# Side-chain replacements in a minibinder for an NrS-1 polymerase-like protein

The target was an NrS-1 polymerase-like HBD domain-containing protein from Eubacteriales.

Target sequence: MALGVVDLYDGLGFMLGDGIFGVDIDGVELNDPVVREVLTTLNSYAEVSPSGKGIHVICLGKKPKGACRKANFECYDKRRFFTVTGNVIEPYRTLSYCTESIKPLYAKYLARQEKTFLTTPTHLGGGESLTDREVIEKASRSDKFSQLYHYGNDSGDASRNDMTLINMLIFWTGGNVAQIDRLYRSSALMRPKWDRRQSGSTYGQMTINKCLRTYRGSYYRHNYYN

Starting binder sequence: MKELDSMVMIDGDDKLVIAAFDGDGVDVLEVDLEDAMELLEGYDVEEIKNAKLDADVYKEGNIFKVILYVDGEEAATFTVILLKEKR

Predicted complex (target, then binder):
């Protein structure tokens, strides 16, 4: 069912989300055959982009699973905000359900041949050791690292969380036991169990050693063009 | 396939690196950035280097399926086969 009320809200923006998705084509002349193909296929609300060199189509329904951008095509349904400019492309003034109609366009313009990469384990390279600060700064780009190191995990098994953090620290430190221990101690996971002794070792020492025994692959390598 | 925790980064200007953690081991997958950018049409390399990169990683044996996200949006899906070193 198409909605015929978009024109009621001059300058109103839309938060893209559940039940609505957008299709953008940028960097094309409006007489390009792709523009007509998209407009006629979707038959939904469409407007000229602010640059004048593209179109925005707003659709009801669900977009196909997969990548949302390829070349100058975008199809997305999450965490985006559209400004409705009112530069309507006649007769495309009303919203339509496009769950089915988007599929051939998606297959043609956004779907990709899947690629398989072959890789081998690499030996530790000639990178320089990172300081504790550098490790924290770089590793914190990972949500999982930040959750464990900065905030502590409020779910899951504590021992599993310890091992996960230690394995991440092995990657960043090159397996430097003293640095791993120091960084764990400064983390939100630190607790008295770390120093609990059994048979001449601490839980922390045993945990680090277990993770090192199972570690495979490369360590972080410093790129001097950072 | 087994779902793994992962971290994604750009190592220097030449590698996309995916560290896959399963709680008792780590596999490090390196893919040439130039090759990975072929799957990321519509993005430029500067955009990717400055983005928050994440992945969902699924493992079976030496085969890894990777779903790459750029700033929270799905951007590519690919397979990595981690070969054993020949002697």
């Amino acid at each position: 069912m198409a909605l015929g009320v978009v024109d009621l809200y001059d300058g109103l923006g839309f938060m893209l989300g559940d039940g609505i998705f957008g299709v953008d084509i940028d960097g094309v002349e409006l007489n390009d055959p792709v523009v007509r193909e998209v407009l006629t296929t979707l038959n939904s609300y469409a407007e000229v982009s602010p640059s004048g060199k593209g179109i925005h189509v707003i659709c009801l329904g669900k977009k196909p699973k997969g990548a949302c951008r390829k070349a100058n095509f975008e199809c997305y349904d999450k965490r985006r905000f559209f400004t409705v400019t009112g530069n309507v492309i006649e007769p495309y003034r009303t919203l339509s359900y496009c769950t089915e109609s988007i599929k051939p366009l998606y297959a043609k313009y956004l779907a990709r041949q899947e690629k398989t990469f072959l890789t081998t384990p690499t030996h530790l390279g000639g990178g320089e050791s990172l300081t504790d600060r550098e490790v924290i700064e770089k590793a914190s780009r990972s949500d999982k690292f930040s959750q464990l190191y900065h905030y502590g995990n409020d779910s899951g098994d504590a021992s599993r969380n310890d091992m996960t953090l230690i394995n991440m620290l092995i990657f960043w430190t090159g397996g430097n036991v003293a640095q791993i221990d120091r960084l764990y101690r400064s983390s939100a996971l630190m607790r008295p169990k770390w120093d609990r002794r059994q048979s001449g070792s601490t839980y922390g020492q045993m945990t680090i050693n277990k993770c090192l025994r199972t570690y495979r692959g490369s360590y972080y390598r410093h790129n001097y063009y950072n | 396939m087994k779902e793994l925790d992962s971290m994604v980064m750009i190592d220097g200007d030449d590698k996309l690196v995916i560290a896959a953690f399963d709680g008792d081991g780590v596999d490090v997958l390196e893919v040439d950035l130039e090759d990975a950018m072929e799957l990321l049409e519509g993005y430029d390399v500067e955009e990717i280097k400055n983005a928050k990169l994440d992945a969902d990683v699924y493992k079976e044996g030496n085969i890894f399926k990777v779903i790459l996200y750029v700033d929270g949006e799905e951007a590519a899906t690919f397979t990595v086969i981690l070969l054993k070193e020949k002697r």

All structures and binding outcomes described here were predicted by computation, and none was measured in an assay.

## L39A

In the computational screen, L39A was predicted to leave binding essentially unchanged, and it was not retained. Leu39, in the binder's first helix, had rested against target Lys115 and Phe117. Alanine gave up that packing but preserved the backbone hydrogen bond to target Arg112, suggesting that the larger side chain contributed little.

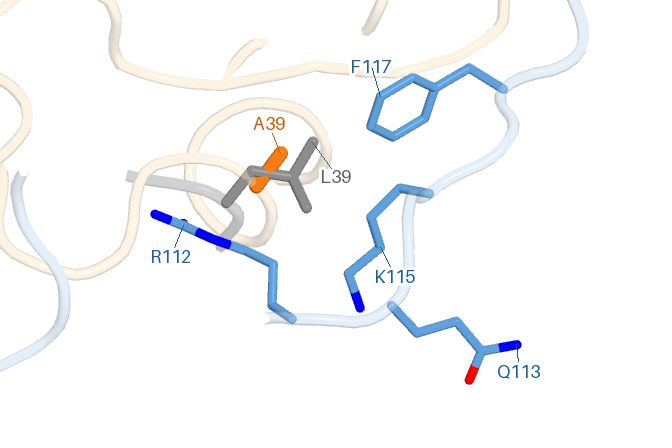
L39A near target Arg112, Lys115 and Phe117, with the old side chain gray, the new one orange and target residues blue. Throughout, dashed lines are the polar contacts of just the one model drawn; the text follows the consensus of the predictions, so the two can differ.

## D11N

Checked in silico, D11N looked like an improvement, and this variant became the parent sequence. Asp11, in a binder loop, had only grazed the target. Asn11 lay against target Phe171 and Tyr220 and hydrogen-bonded to the backbone of Tyr219 and Arg221. Neighboring binder residues also engaged target Arg221, Gly12 through its backbone and Asp14 through a salt bridge. An amide can donate hydrogen bonds where a carboxylate cannot, which probably helped seat the loop.

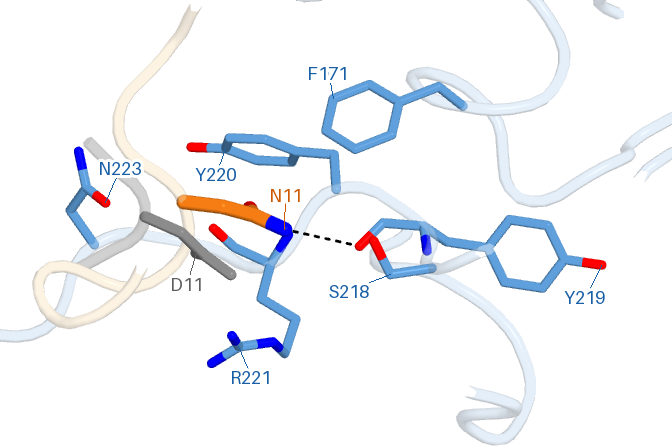
D11N beside target Phe171, Tyr219, Tyr220 and Arg221.

## G42Q+E47W

G42Q+E47W was expected to leave affinity about the same and was set aside. In the loop after the binder's first helix, Gln42 kept glycine's backbone hydrogen bond to target Arg69 and added packing against it. Trp47, in the second helix, lost glutamate's salt bridge to that arginine. Either these effects were small or they canceled.

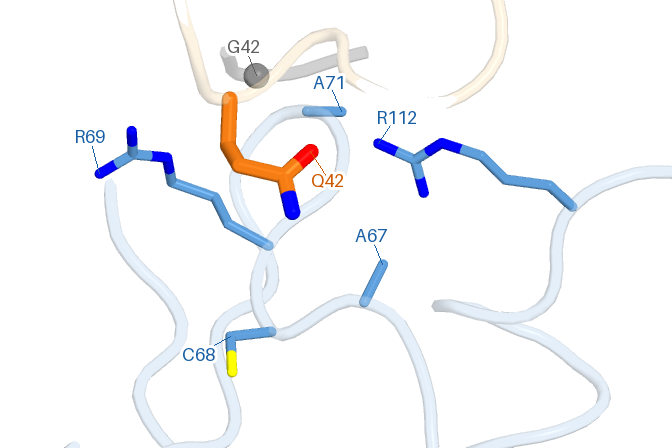
G42Q near target Cys68, Arg69 and Arg112.

## F21N

With F21N, predicted affinity fell sharply, and the parent sequence was kept. Phe21, on the binder's second strand, had lain against Thr164, Asn167 and Met168 of a target helix. Asparagine only brushed the first two and no longer reached the methionine. A small polar group was apparently a poor substitute for the broad, nonpolar ring.

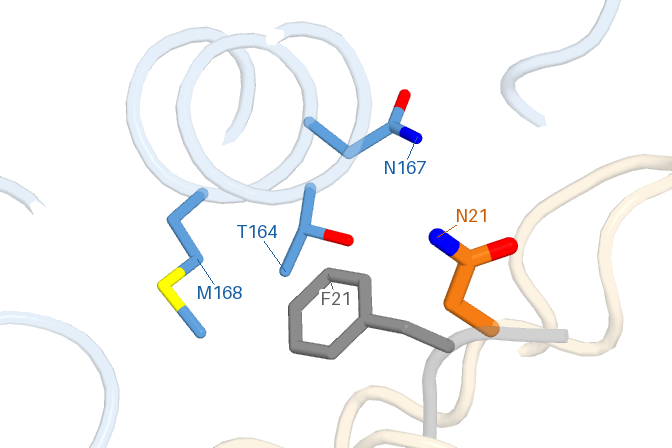
F21N facing target Thr164, Asn167 and Met168.

## D13N+E30D

The screen predicted that D13N+E30D would weaken binding, so it was dropped. Binder loop residue Asp13 had touched target Asn223 and hydrogen-bonded to the Tyr224 backbone, whereas Asn13 made no lasting contact. On the binder's third strand, the shorter Asp30 still bonded to target Thr119 and Thr122 but lost Ser218. Binder Asn11 also lost its hydrogen bonds. Either replacement could have been responsible.

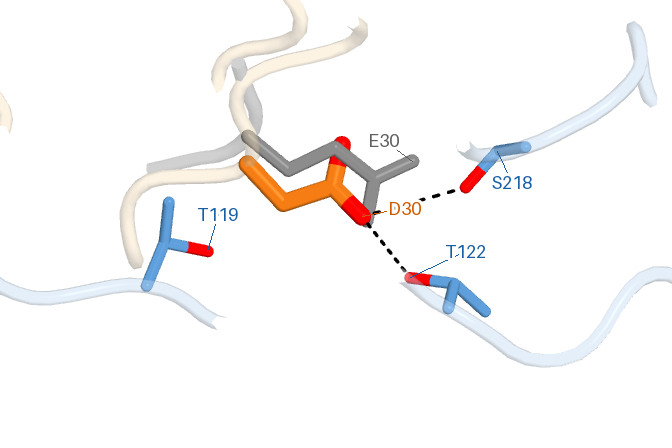
E30D near target Thr119, Thr122 and Ser218.

## N11L+D54E

N11L+D54E appeared to be a step down in modelled binding and was not adopted. Leucine's side chain cannot form the hydrogen bonds that Asn11 had made, and the binder loop also lost contacts with target Arg221 and Asn223. On the binder's fourth strand, Glu54 remained near the similarly charged target Asp143. The loosened loop was the likelier cause, although the replacements were not separated.

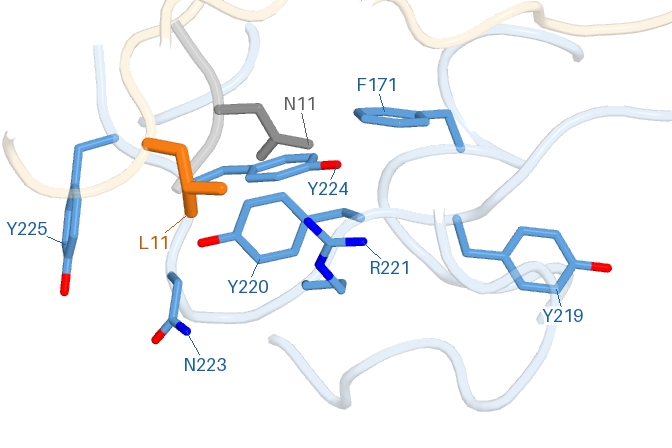
N11L near target Phe171, Tyr219, Tyr220 and Arg221.

## L29M

L29M was expected to leave affinity intact, and the parent sequence stood. On the binder's third strand, methionine settled against target Thr119, which leucine had scarcely reached. Binder Val80 lost its contact with the same threonine, so packing may simply have been redistributed.

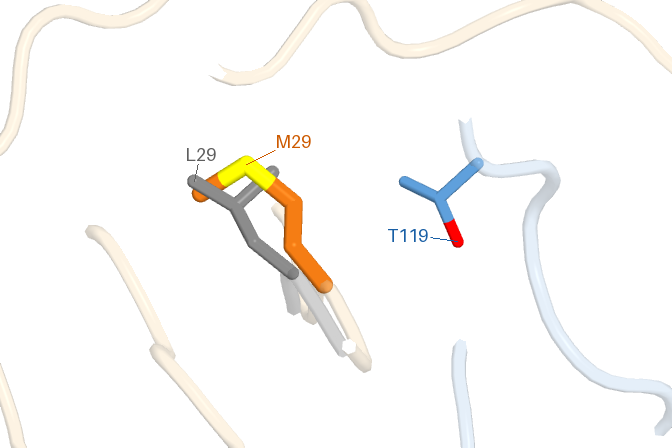
L29M beside target Thr119.

## S6M

Through S6M, the binder lost much of its predicted affinity, and the variant was discarded. Both serine and methionine, on the binder's first strand, made only glancing target contact, so direct interactions did not explain the result. Elsewhere, binder Phe21 lost contact with target Thr164, and the salt bridges to target Arg221 were rearranged. The larger side chain may have disturbed the binder's own packing.

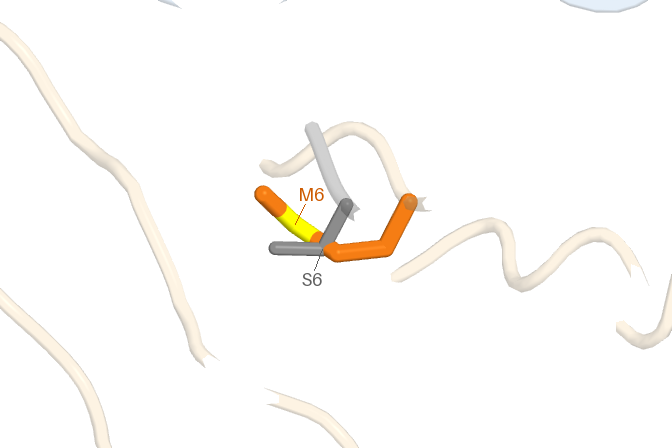
S6M, with no target residue close enough to be drawn.

## N11D+V31W

In the screen, N11D+V31W was predicted to weaken binding greatly and was not kept. Restoring aspartate to the binder loop removed the hydrogen bonds to the backbone of target Tyr219 and Arg221, along with neighboring loop contacts. Trp31, on the binder's third strand, touched target Phe117 as valine had. Reversing D11N probably explained part of the loss, and the bulky tryptophan may have added to it.

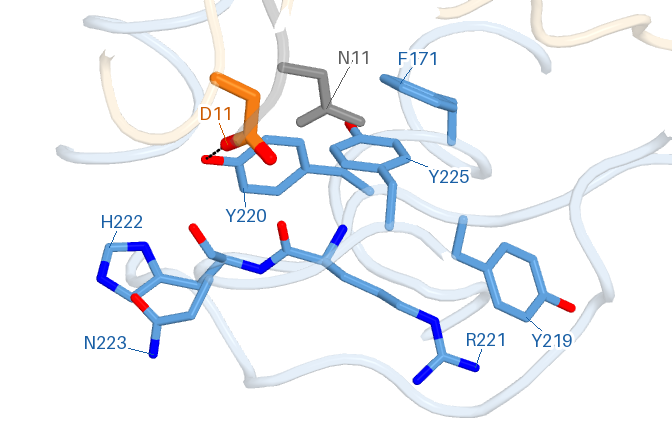
N11D near target Tyr219, Tyr220 and Arg221.

## K15V+E47H+E73K+K84M

Evaluated in silico, K15V+E47H+E73K+K84M looked far poorer than the parent sequence, which was kept. Binder positions 15 and 84 had little or no target contact before or after. His47 lost the salt bridge to target Arg69, and Lys73, on the binder's sixth strand, lost glutamate's contact with target Cys68. Placing a positive charge near the target's Arg69 and Arg80 was a plausible cause, but it was not tested alone.

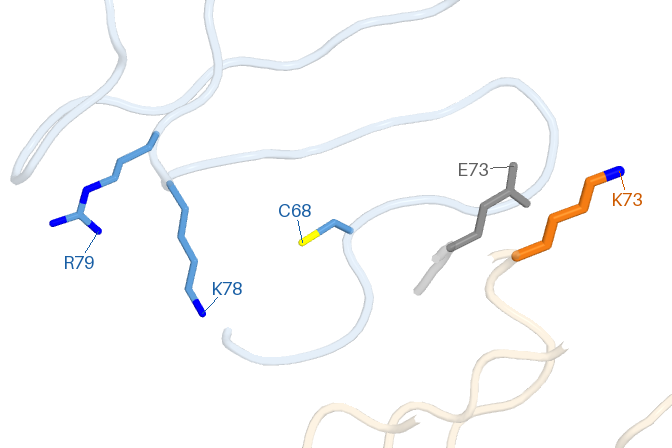
E73K near target Cys68, Lys78 and Arg79.

## V17F+D35N+A36N+L82R

V17F+D35N+A36N+L82R was expected to lower affinity substantially and was dropped. Phe17, on the binder's second strand, reached target Tyr225. In the first helix, Asn35 lost contact with target Phe117, while Asn36 gained it and hydrogen-bonded to target Lys115. On the sixth strand, Arg82 lost leucine's contact with target Thr120 and approached the positively charged Arg216. Repulsion and lost bonds at binder Asn11 and Gly12 may have outweighed the new contacts.

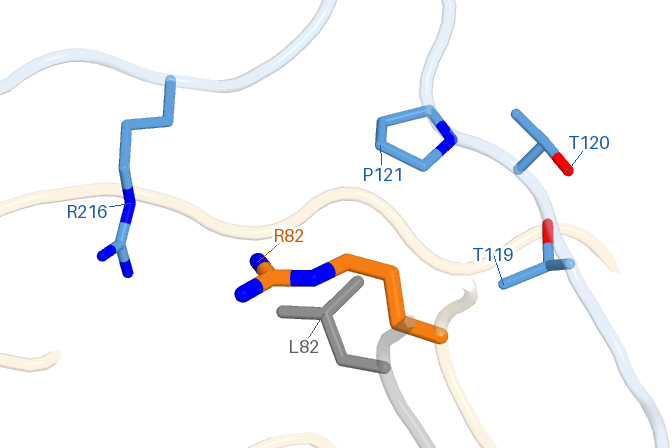
L82R near target Thr119, Thr120, Pro121 and Arg216.

## I10G+F21L

With I10G+F21L, computed affinity dropped steeply, and the parent sequence remained. Binder loop position 10 was marginal to the interface with either residue, although glycine may have loosened the adjacent Asn11, which lost contacts. Leu21, like asparagine earlier, only skimmed target Thr164 and Asn167 and missed Met168. This suggested that the position needed phenylalanine's size and shape as well as its nonpolar character, though I10G could have shared the responsibility.

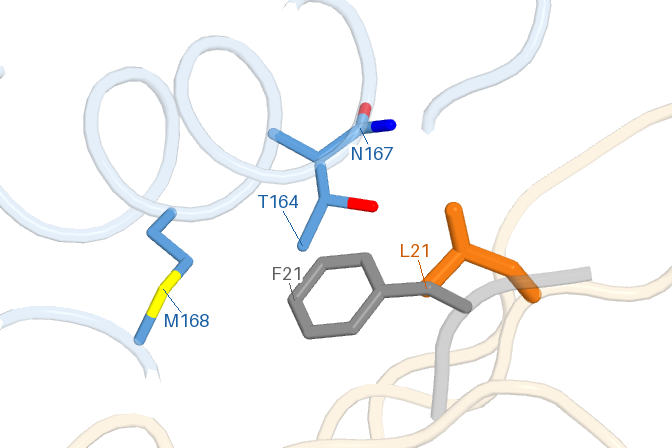
F21L facing target Thr164, Asn167 and Met168.

## E30A+L83R

The screen predicted weaker binding for E30A+L83R, which was not retained. Binder Ala30 kept the backbone bond to target Thr119 but lost glutamate's hydrogen bonds to Thr122 and Ser218. Arg83, just beyond the binder's sixth strand, preserved leucine's contacts with target Thr119 and Thr120. Both variants that shortened Glu30 had lost Ser218 and fared worse, suggesting that reach mattered, although each carried a second replacement.

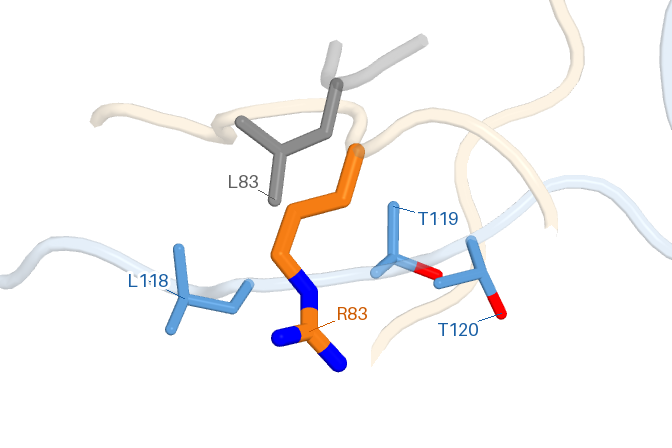
L83R beside target Leu118, Thr119 and Thr120.

## N11S+A51E

Checked in silico, N11S+A51E looked like a weaker binder and was set aside. Ser11 touched target Tyr224 instead of bonding to Tyr219 and Arg221, and nearby binder residues engaged target Tyr225 and Asn226. In another binder loop, Glu51 lost alanine's backbone bond to target Arg141. Serine, though polar, seemed unable to reproduce asparagine's geometry, but A51E may also have contributed.

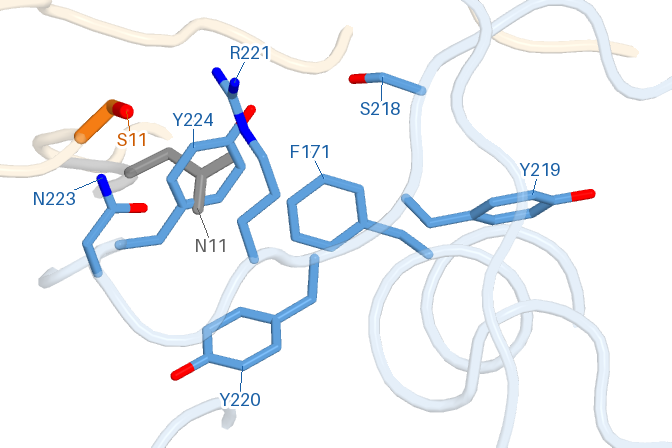
N11S near target Tyr219, Tyr220, Arg221 and Tyr224.

## D24P+D32P+L82Q+K84P

D24P+D32P+L82Q+K84P was expected to raise affinity, and this variant became the parent sequence. In a binder loop, Pro24 kept aspartate's contact with target Met163 and added packing against Lys210 and backbone hydrogen bonds to Asn167 and Thr214. Nearby, binder Asp22 formed a salt bridge with target Arg160.

Binder Pro32 and Pro84 had little or no target contact, and Gln82 kept only target Pro121 among leucine's partners. Proline restricts the backbone and may have favored the bound shape, but no single replacement could be credited.

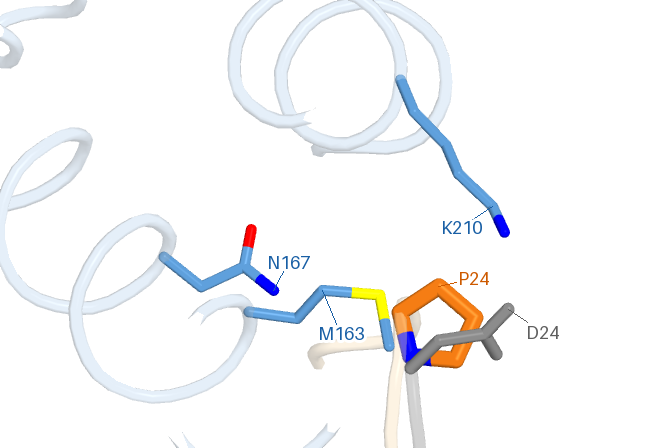
D24P beside target Met163, Asn167 and Lys210.

## P24Y+D35E

With P24Y+D35E, predicted affinity held steady, and the parent sequence was unchanged. Binder Tyr24 kept only the contact with target Met163, and the salt bridge from binder Asp22 disappeared. Helix position 35 stayed at the margin of the interface. The neutral result suggested that Pro24's extra contacts were not essential to the preceding gain.

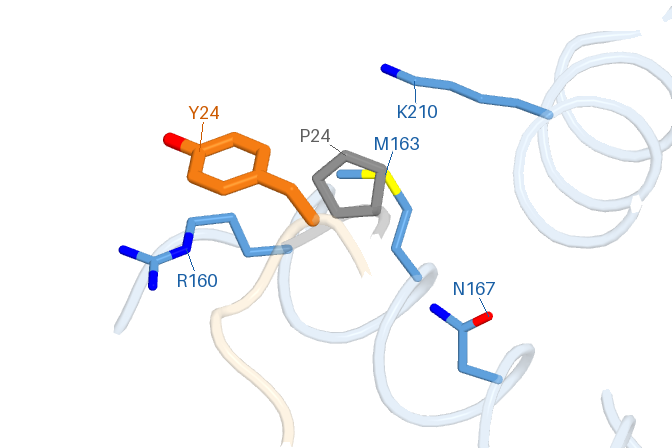
P24Y near target Arg160, Met163, Asn167 and Lys210.

## M7Q+N11D+D13N+Q82L

In the screen, M7Q+N11D+D13N+Q82L was predicted to weaken binding severely and was discarded. On the binder's first strand, Gln7 lost methionine's contacts with target Met168 and Phe171, a nonpolar patch likely to disfavor an amide. Binder Asp11 and Asn13 disengaged from the target, as did the Gly12 backbone bonds. Leu82 regained target Thr119 and Thr120, apparently too little to offset the combined losses.

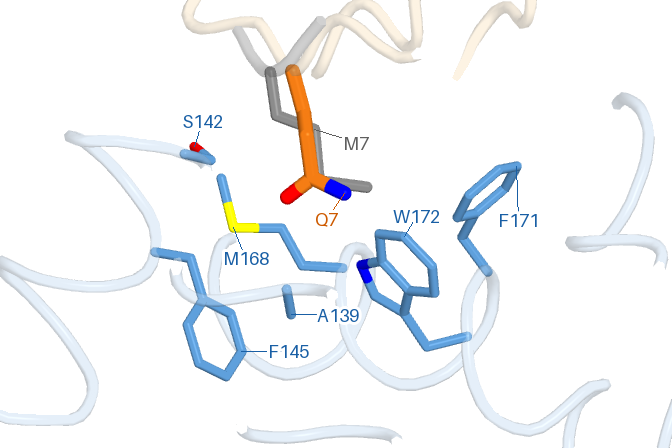
M7Q near target Ser142, Met168, Phe171 and Trp172.

## M9P+E47Q

Evaluated in silico, M9P+E47Q looked like a stronger binder and was adopted. Binder Pro9 lay against target Phe171 and Trp172, as methionine had, while Gln47 gave up the salt bridge to target Arg69. Binder Glu30, Glu41 and Lys49 gained backbone hydrogen bonds to the target. Proline suits aromatic surfaces and may have stiffened the loop leading to Asn11, but the contacts did not establish which replacement helped.

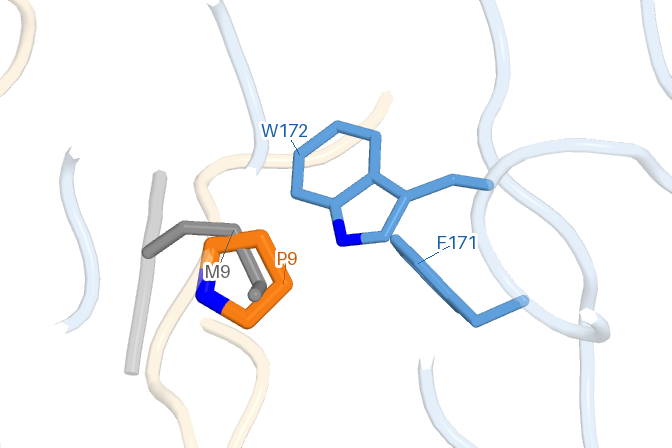
M9P against target Phe171 and Trp172.

## The resulting design

The best design carried M9P+D11N+D24P+D32P+E47Q+L82Q+K84P. It was predicted to bind far better than the starting binder, with a confidently modelled interface.

Final binder sequence: MKELDSMVPINGDDKLVIAAFDGPGVDVLEVPLEDAMELLEGYDVEQIKNAKLDADVYKEGNIFKVILYVDGEEAATFTVIQLPEKR

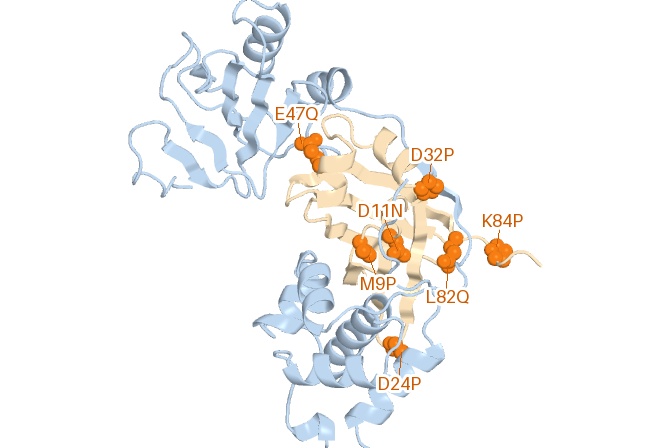
The final complex, with the target pale blue, the binder pale orange and side chains that differ from the start as orange spheres.

## What the predictions favored

The modelled interface rested on strand pairing between binder Thr79, Ile81 and Leu83 and target Lys115, Phe117 and Thr119, with binder Val31, Phe78 and Val80 against the Phe117 ring. These features were present in both the starting and final designs, though most were never varied.

Against the target's Thr164 to Trp172 surface, the predictions favored nonpolar side chains: phenylalanine at binder position 21, methionine at 7 and proline at 9. The clearest gain came from asparagine at binder position 11, bonding to the backbone of target Tyr219 and Arg221. Variants with aspartate, leucine or serine there all fared worse. Evidence from combined replacements also supported keeping the binder's acidic Asp13, Glu30 and Glu73.

Binder positions 24, 29, 39, 42 and 47 tolerated change, and the salt bridge from Glu47 appeared dispensable. The predictions argued against shrinking binder Phe21, placing methionine at position 6 or disturbing the loop around Asn11. More tentatively, they disfavored tryptophan at binder position 31 and positive charges at 73 and 82, near the target's arginines.